# Side-chain chemistry at a minibinder interface with phosphoglycolate phosphatase

A site that mixes charged and nonpolar groups poses a difficult problem: a binder must cover the nonpolar surface while compensating every charge it strips of water. The site examined on phosphoglycolate phosphatase was of this kind, with arginines, lysines, histidines and aspartates interspersed among prolines and aromatic residues. Variants of a 76-residue minibinder were ranked against it, each derived from and compared with the best design up to that point, the current lead. None was made or assayed, and all structures and binding effects were computed.

Target sequence: MADPSDLLIDRTLVLLRHAKAVPPESMPDLERPLAERGRADAAAAGRYLVAQGIEADLVLCSTSKRTRETWKYVAEGGATATDVWYDKRIYNADTVELLDVLREAPAEARTVVMIGHAPGIPWMADELARASTSPERFELTQKYPTSGLTVLRLTTQWADVAADDADLASYVVPRG

Starting binder sequence: MNKLAKKFIKKVKKYLNEKDIKLLEEFEKEIEEAYKEGIIKELSYFVLWVLVSEHLIQNGIDRDFLDNFDEDDFEN

Modelled complex:
Amino acid sequence: MADPSDLLIDRTLVLLRHAKAVPPESMPDLERPLAERGRADAAAAGRYLVAQGIEADLVLCSTSKRTRETWKYVAEGGATATDVWYDKRIYNADTVELLDVLREAPAEARTVVMIGHAPGIPWMADELARASTSPERFELTQKYPTSGLTVLRLTTQWADVAADDADLASYVVPRG
Amino acid sequence: MNKLAKKFIKKVKKYLNEKDIKLLEEFEKEIEEAYKEGIIKELSYFVLWVLVSEHLIQNGIDRDFLDNFDEDDFEN
């Protein structure tokens, strides 16, 4: 961290539930890949991020195949990232574990995209945006399917992020 | 219990062994009573997902199964 102004500026957090994976079978859960529908939906999520002008400084992605493939196809949809961290703590994590990982993001990162799993990702989105009165806040509390994508704006440092800290900018479910 | 809740619970049971089904059925009764008494005023797939997943996780059920649930599979 070199610039004190990075500590006091608006930050963007994108919370993305991975895209549709193949059904559970006898394969290990960690190894389940995206289904064809999931690959198309992830690419649509990428196009959405481009349309919103969202360029990640950092992607925080679970180590599972379905989340790694979600990022792959989001990137094929046009989304970009300066750096990508694959972190096993995100794999099927609860909200507390997810916040712990988020708080380790570099202070200079202005835009972070976190790609993870349910129910942790939906619940984290709900908790961070609890103060929002927008119709989209209501929608995310009703359902958060695969490829569900929340855009949050914060003025706190990553290290200090807590419940109620974010403004809900959008909630969408891209479909390809 | 409303129609949505019954549909959700039925799907969750397909992923559980017999011991864990019994655990879910006992919790289902608790949700049903809370709804009837007005303690829980509105049920959605998201609310049910949160309540059921918390209960199962607290009782030692693997979280990996819960990420297989996709609300779009229930859309008509």

## The fourth helix and adjoining loop

The first variant, L66->F + F69->D, altered the binder's fourth helix and the following loop. Neither original residue had assignable contacts, because the starting design could not be placed reliably on the target. Upon these substitutions, the complex was predicted to form less readily. The variant's placement was also uncertain, so contacts offered no explanation, and the starting design remained the current lead.

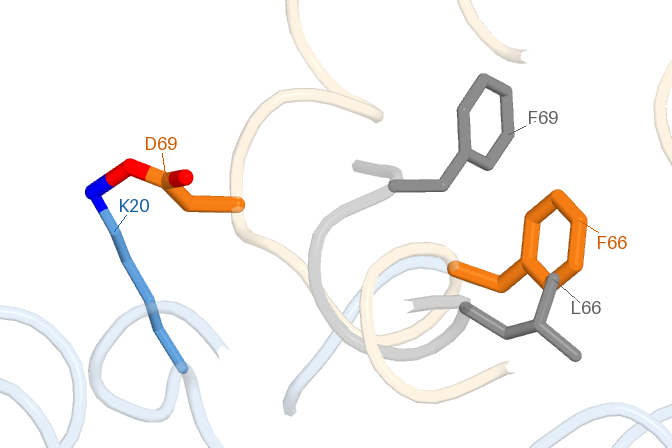
L66->F + F69->D near target K20, with the old binder laid onto the new pose (old side chains gray, new ones orange, target residues blue). Only one of the repeated predictions is pictured each time, with dashes for its possible hydrogen bonds; the text follows the consensus of the predictions, so the two can differ.

F69->I exchanged the same loop phenylalanine for a smaller, branched hydrocarbon. This variant was flagged as probably binding far more tightly than the current lead, and replaced it. The binder now had a defined position, with the backbone of I69 hydrogen-bonded to target R17. Since the contact came from the main chain, isoleucine may have acted indirectly, by favoring a suitable loop conformation.

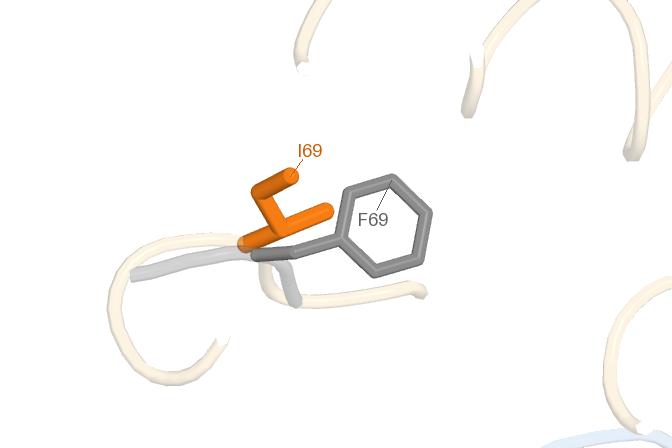
F69->I, with no target residue close enough to be drawn.

## Contacts with target prolines

In W49->M + N68->H, the third-helix tryptophan had rested against target A118 and P119, while the fourth-helix asparagine had touched target P24 and hydrogen-bonded to R32. The predicted outcome was a gain in binding, and both substitutions were carried forward. M49 retained contact with target P119, and H68 stayed against P24 while hydrogen-bonding to target D29. Binder Y15 lost its contact with P24. Either the flexible methionine or the new hydrogen bond could have been responsible.

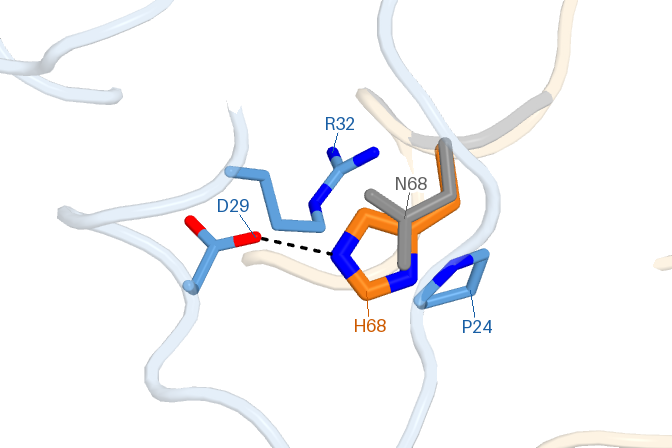
N68->H with target P24, D29 and R32.

The M49->S variant shortened the side chain lying on target P119. Its modelled binding was judged far worse than that of the current lead. No dependable binding mode emerged, plausibly because serine was too short and polar to cover the proline ring.

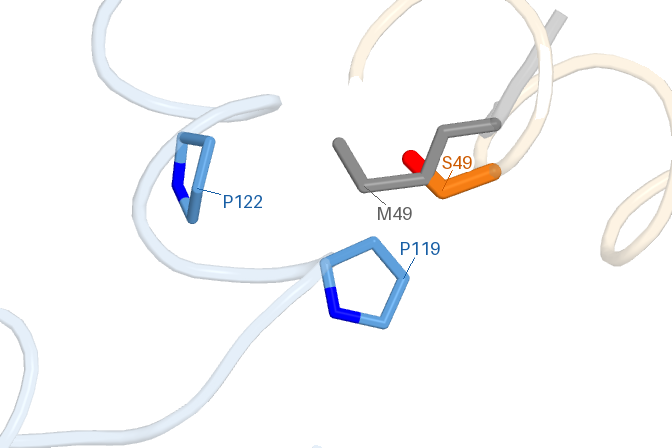
M49->S with target P119 and P122.

## The loop backbone and the helical face

I69->D placed a carboxylate on the residue whose backbone bonded to target R17. Carrying it, the binder was expected to interact far more weakly than the current lead. D69 formed a salt bridge with target K20 and a hydrogen bond with T146, but the R17 bond disappeared, and binder D70 lost its links to K20 and the T146 backbone. Binder D64 also traded target N92 for Y91. The new aspartate appeared to compete with its neighbor for partners.

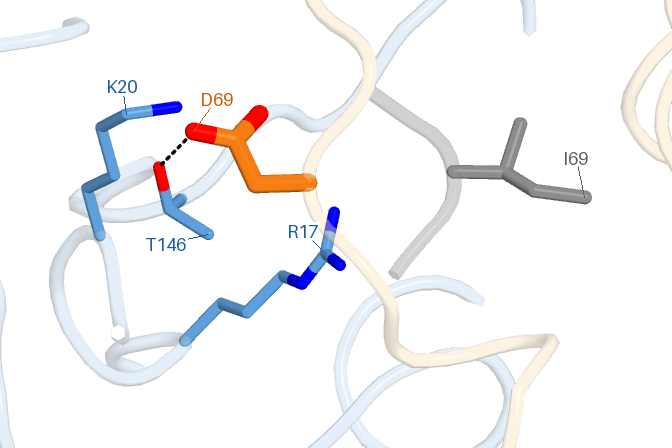
I69->D with target R17, K20 and T146, the old binder laid onto the new pose.

F46->G removed a third-helix ring that had lain against target P122, W123, D126 and T141. The prediction was sharply reduced binding. The complex was no longer well defined, probably reflecting the loss of a broad packing surface, although glycine may also have destabilized the helix.

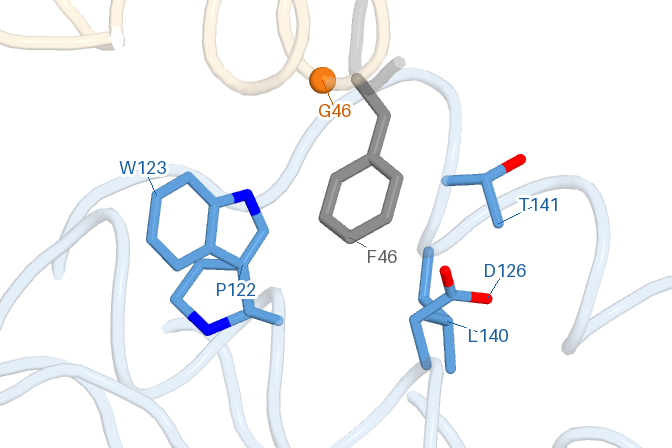
F46->G with target P122, W123, D126, L140 and T141.

## Polar contacts around the fourth helix

R63->E reversed the charge of a binder loop residue that had hydrogen-bonded to the backbone of target N92. Upon this substitution, the modelled complex formed much less readily. Its geometry was uncertain, but an added negative charge may have been poorly tolerated beside binder D64 and near target D94.

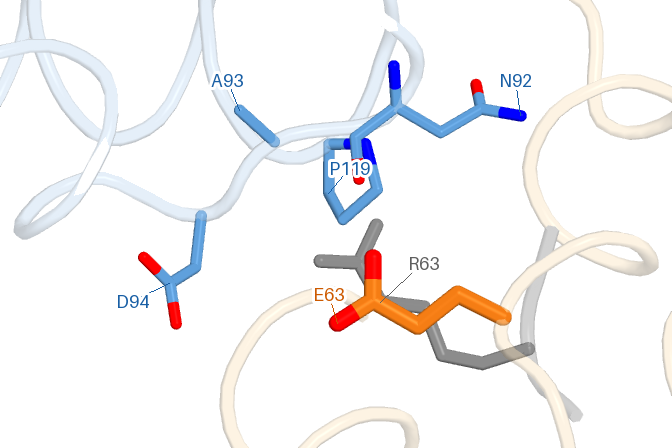
R63->E laid onto the earlier design's pose, with target N92, A93, D94 and P119.

D70->N + E71->S neutralized adjacent loop acids. Binder D70 had formed salt bridges with target K20 and R37 and hydrogen bonds with T146, while E71 had paired with target R17 and lain along K143, Y144 and P145. The variant was predicted to bind far more loosely than the current lead. It could not be positioned with confidence. Lost charge complementarity was a likely cause, though neither substitution could be singled out.

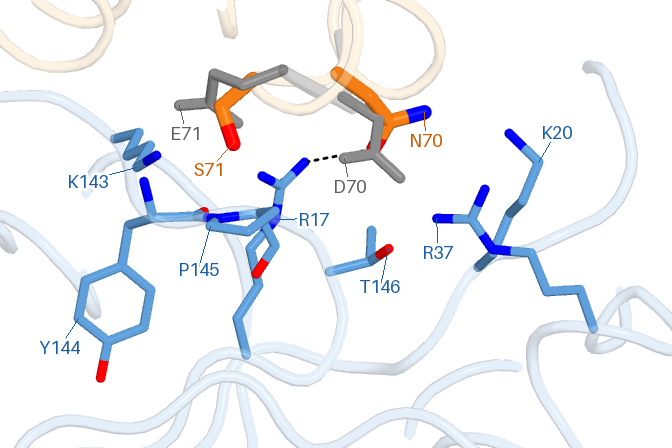
D70->N + E71->S with target R17, K20, R37 and K143 to T146.

D70->T + E71->A replaced the same salt-bridging acids with a small alcohol and a methyl side chain. The computed outcome was a large loss of binding. Again no reliable arrangement was obtained, suggesting that a hydroxyl group could not compensate for removing both charges.

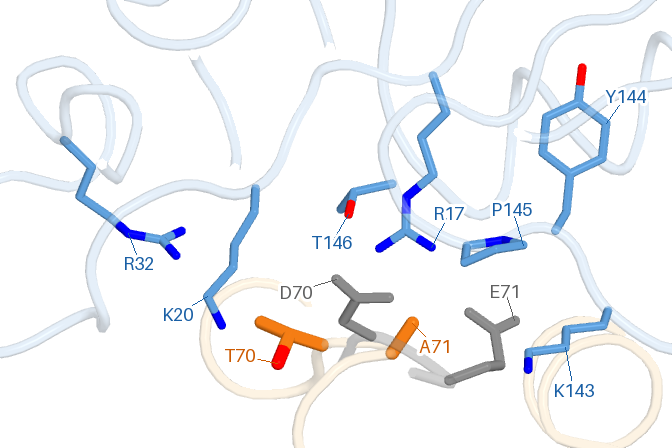
D70->T + E71->A with target R17, K20, R32 and K143 to T146.

The I69->Q variant introduced a neutral polar side chain where the binder backbone met target R17. Its predicted binding was judged far worse. The backbone hydrogen bond persisted, so the contacts did not explain the difference. An influence of isoleucine on the loop's own shape remained possible.

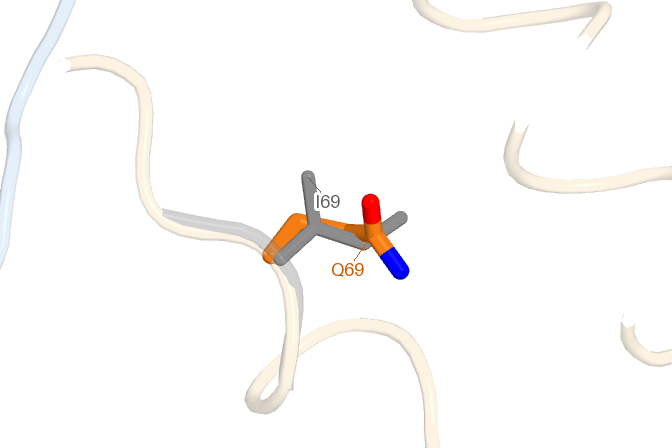
I69->Q, with no target residue near enough to be shown.

D67->E lengthened a fourth-helix acid by one methylene group. The aspartate had formed salt bridges with target R17 and R66 and hydrogen bonds with H18, H117 and the A118 backbone, while its own backbone bonded to R17. Carrying glutamate, the binder had a far weaker computed interaction than the current lead. No trustworthy placement resulted. Because charge was conserved, the pocket seemed to demand a precise reach, as expected where directional hydrogen bonds converge.

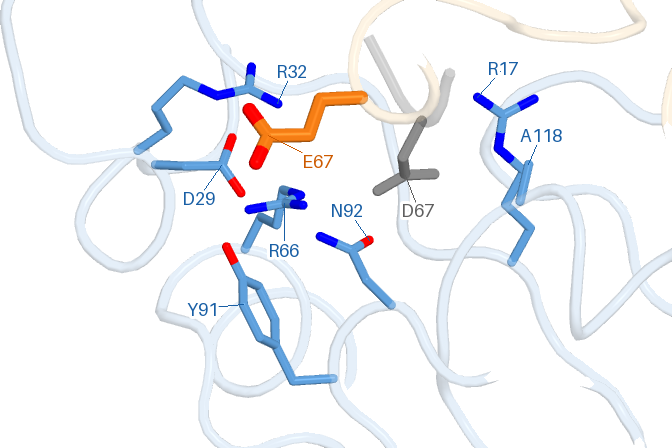
D67->E laid onto the earlier design's pose, with target residues including R17, R66 and A118.

R63->A + E71->G removed both the arginine that bonded to target N92 and the glutamate that paired with target R17 and lay along K143 to P145. The prediction was enhanced binding, and this variant became the current lead. A63 made no persistent contact, and G71 only grazed target K143. Binder M49 gained target P122, while F46 exchanged target W123 for Q142. The smaller residues may have let the third helix settle differently, although their effects were not separated. Neither original side chain was therefore indispensable, which pointed toward D70 in the earlier paired losses.

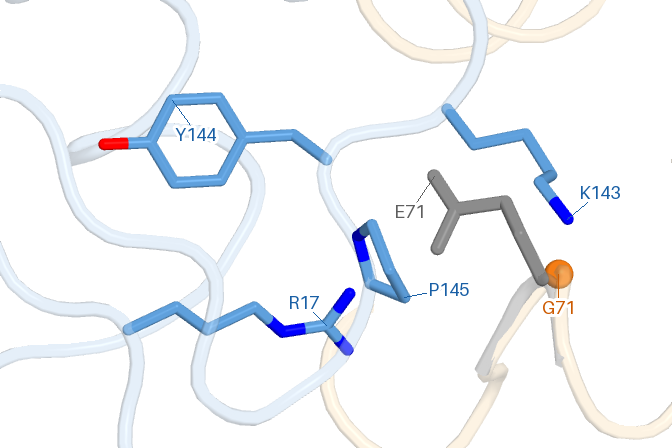
E71->G with target R17, K143, Y144 and P145.

## The third helix, polar pocket and acidic tail

F46->P + D72->M changed the ring contacting target P122, D126, T141 and Q142, together with a loop acid that bridged target K143 and R175 and touched P145. Upon these substitutions, the complex was predicted to form far less readily. Its structure was unresolved. Proline could have distorted the helix, and methionine could not supply the salt bridges.

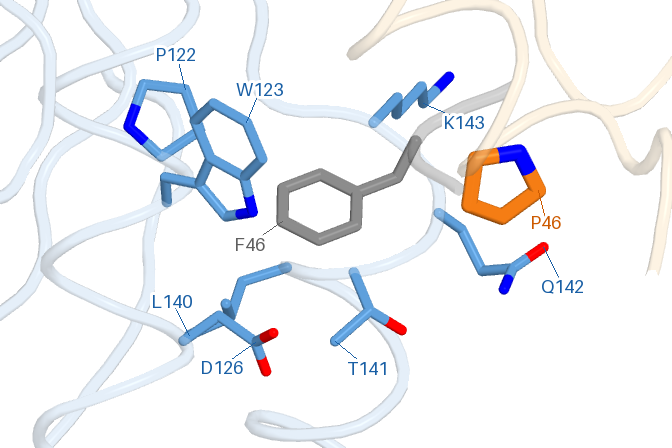
F46->P with target P122, W123, D126 and L140 to K143.

D67->N + D72->L neutralized the acid held by target R17 and R66 and the one paired with target K143 and R175. The variant was flagged as probably a much looser binder than the current lead. It adopted no dependable orientation. Asparagine preserved the approximate size of D67, so charge may have mattered there, but the second substitution confounded that reading.

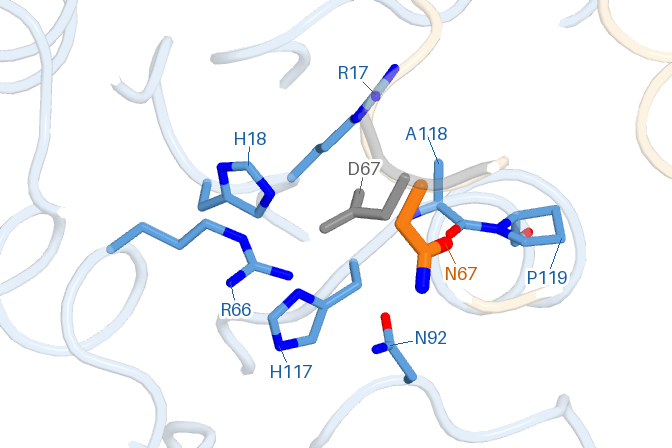
D67->N laid onto the earlier design's pose, with target residues including R17, H18, R66 and H117.

D67->L + H68->G replaced the same pocket aspartate and the histidine that touched target P24 and bonded to D29. The modelled outcome was a large loss of binding. New contacts could not be assigned. Leucine presumably left the pocket's polar groups unsatisfied, while glycine may have loosened the fourth helix.

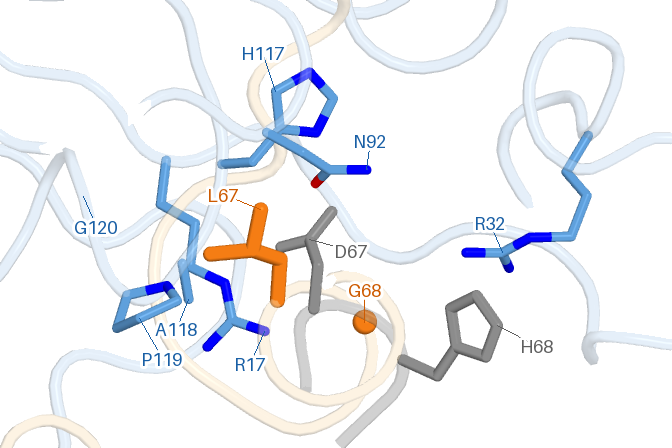
D67->L + H68->G laid onto the earlier design's pose, with target residues including R17, R32 and H117.

The F46->W + D70->Q variant enlarged the ring beside target P122 and T141 and replaced an acid that, in the current lead, touched target P145 and hydrogen-bonded to T146. Its computed binding was judged far worse. The binder could not be located reliably. An oversized indole, the longer and uncharged glutamine, or both might have been responsible.

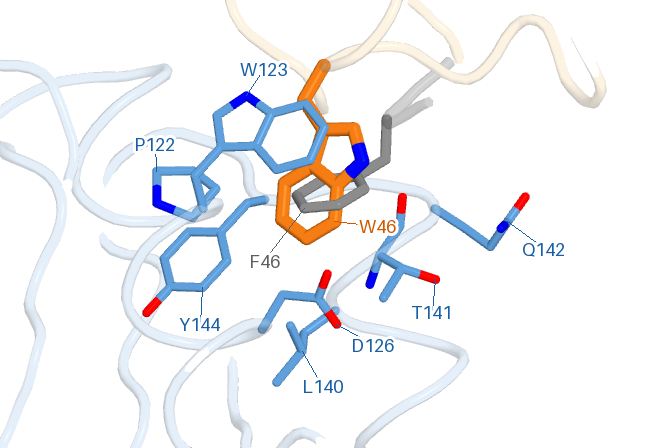
F46->W with target residues including P122, W123, D126, T141 and Q142.

Y45->R + I69->V altered a third-helix tyrosine resting on target K143 and trimmed the isoleucine whose backbone bonded to target R17. Carrying both, the binder was expected to interact much more weakly than the current lead. No clear binding mode remained. Arginine may have been repelled by K143, although a cost from the smaller valine could not be excluded.

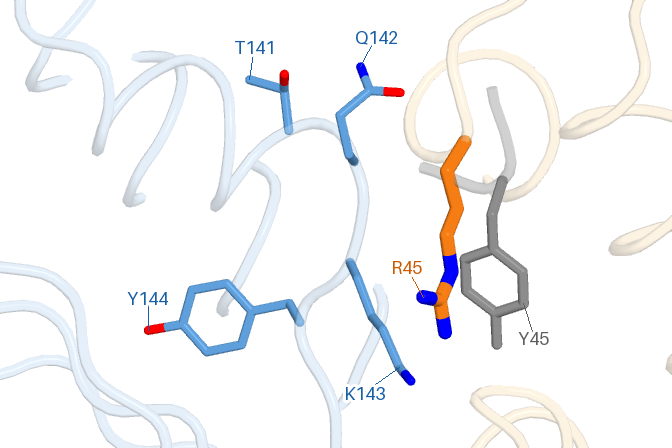
Y45->R with target T141, Q142, K143 and Y144.

I69->D + D72->Q added an acid at the backbone contact with target R17 and removed the one bridging target K143 and R175. The prediction was greatly reduced binding. D69 kept the backbone bond, but Q72 only brushed target R37 and R175. Binder D70 lost its hydrogen bond to target T146, and binder D73 its salt bridge to K20. Binder S44 gained target T141 and Q142, and F46 shifted from Q142 to W123, changes that apparently did not offset the disrupted loop contacts.

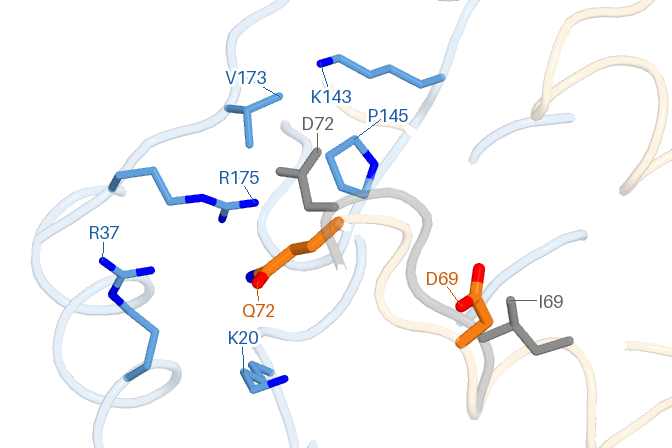
I69->D + D72->Q with target K20, R37, K143, P145, V173 and R175.

## The interface as a whole

The best design carried W49->M + R63->A + N68->H + F69->I + E71->G. Its interface was modelled with confidence, and its predicted binding was far better than that of the starting design.

Final binder sequence: MNKLAKKFIKKVKKYLNEKDIKLLEEFEKEIEEAYKEGIIKELSYFVLMVLVSEHLIQNGIDADFLDHIDGDDFEN

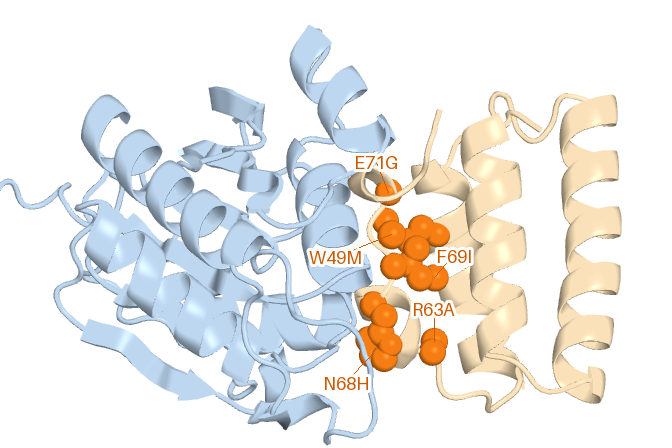
The final complex, with the target pale blue, the binder pale orange and side chains that differ from the start as orange spheres.

The predictions favored a short acid at binder position 67, held among target R17, H18, R66 and H117, where even glutamate was poorly tolerated. Histidine suited position 68, beside target P24 and D29, though it was never introduced alone. Isoleucine was preferred at 69 over phenylalanine, aspartate and glutamine, possibly for loop shape. Binder D70, D72 and D73 engaged target T146, K143, R175 and K20, although support for D70 and D72 came from paired substitutions and D73 was never varied.

On the third helix, the predictions favored aromatic and nonpolar surface: binder Y45 against target K143, F46 against P122 and its neighbors, M49 over P119 and P122, and V50 against W123. Small neutral residues were accommodated together at binder positions 63 and 71. The changes to avoid were truncating F46 or M49, placing an acid at 63 or a polar residue at 69, and altering the reach or, probably, the charge of the aspartates at 67, 70 and 72.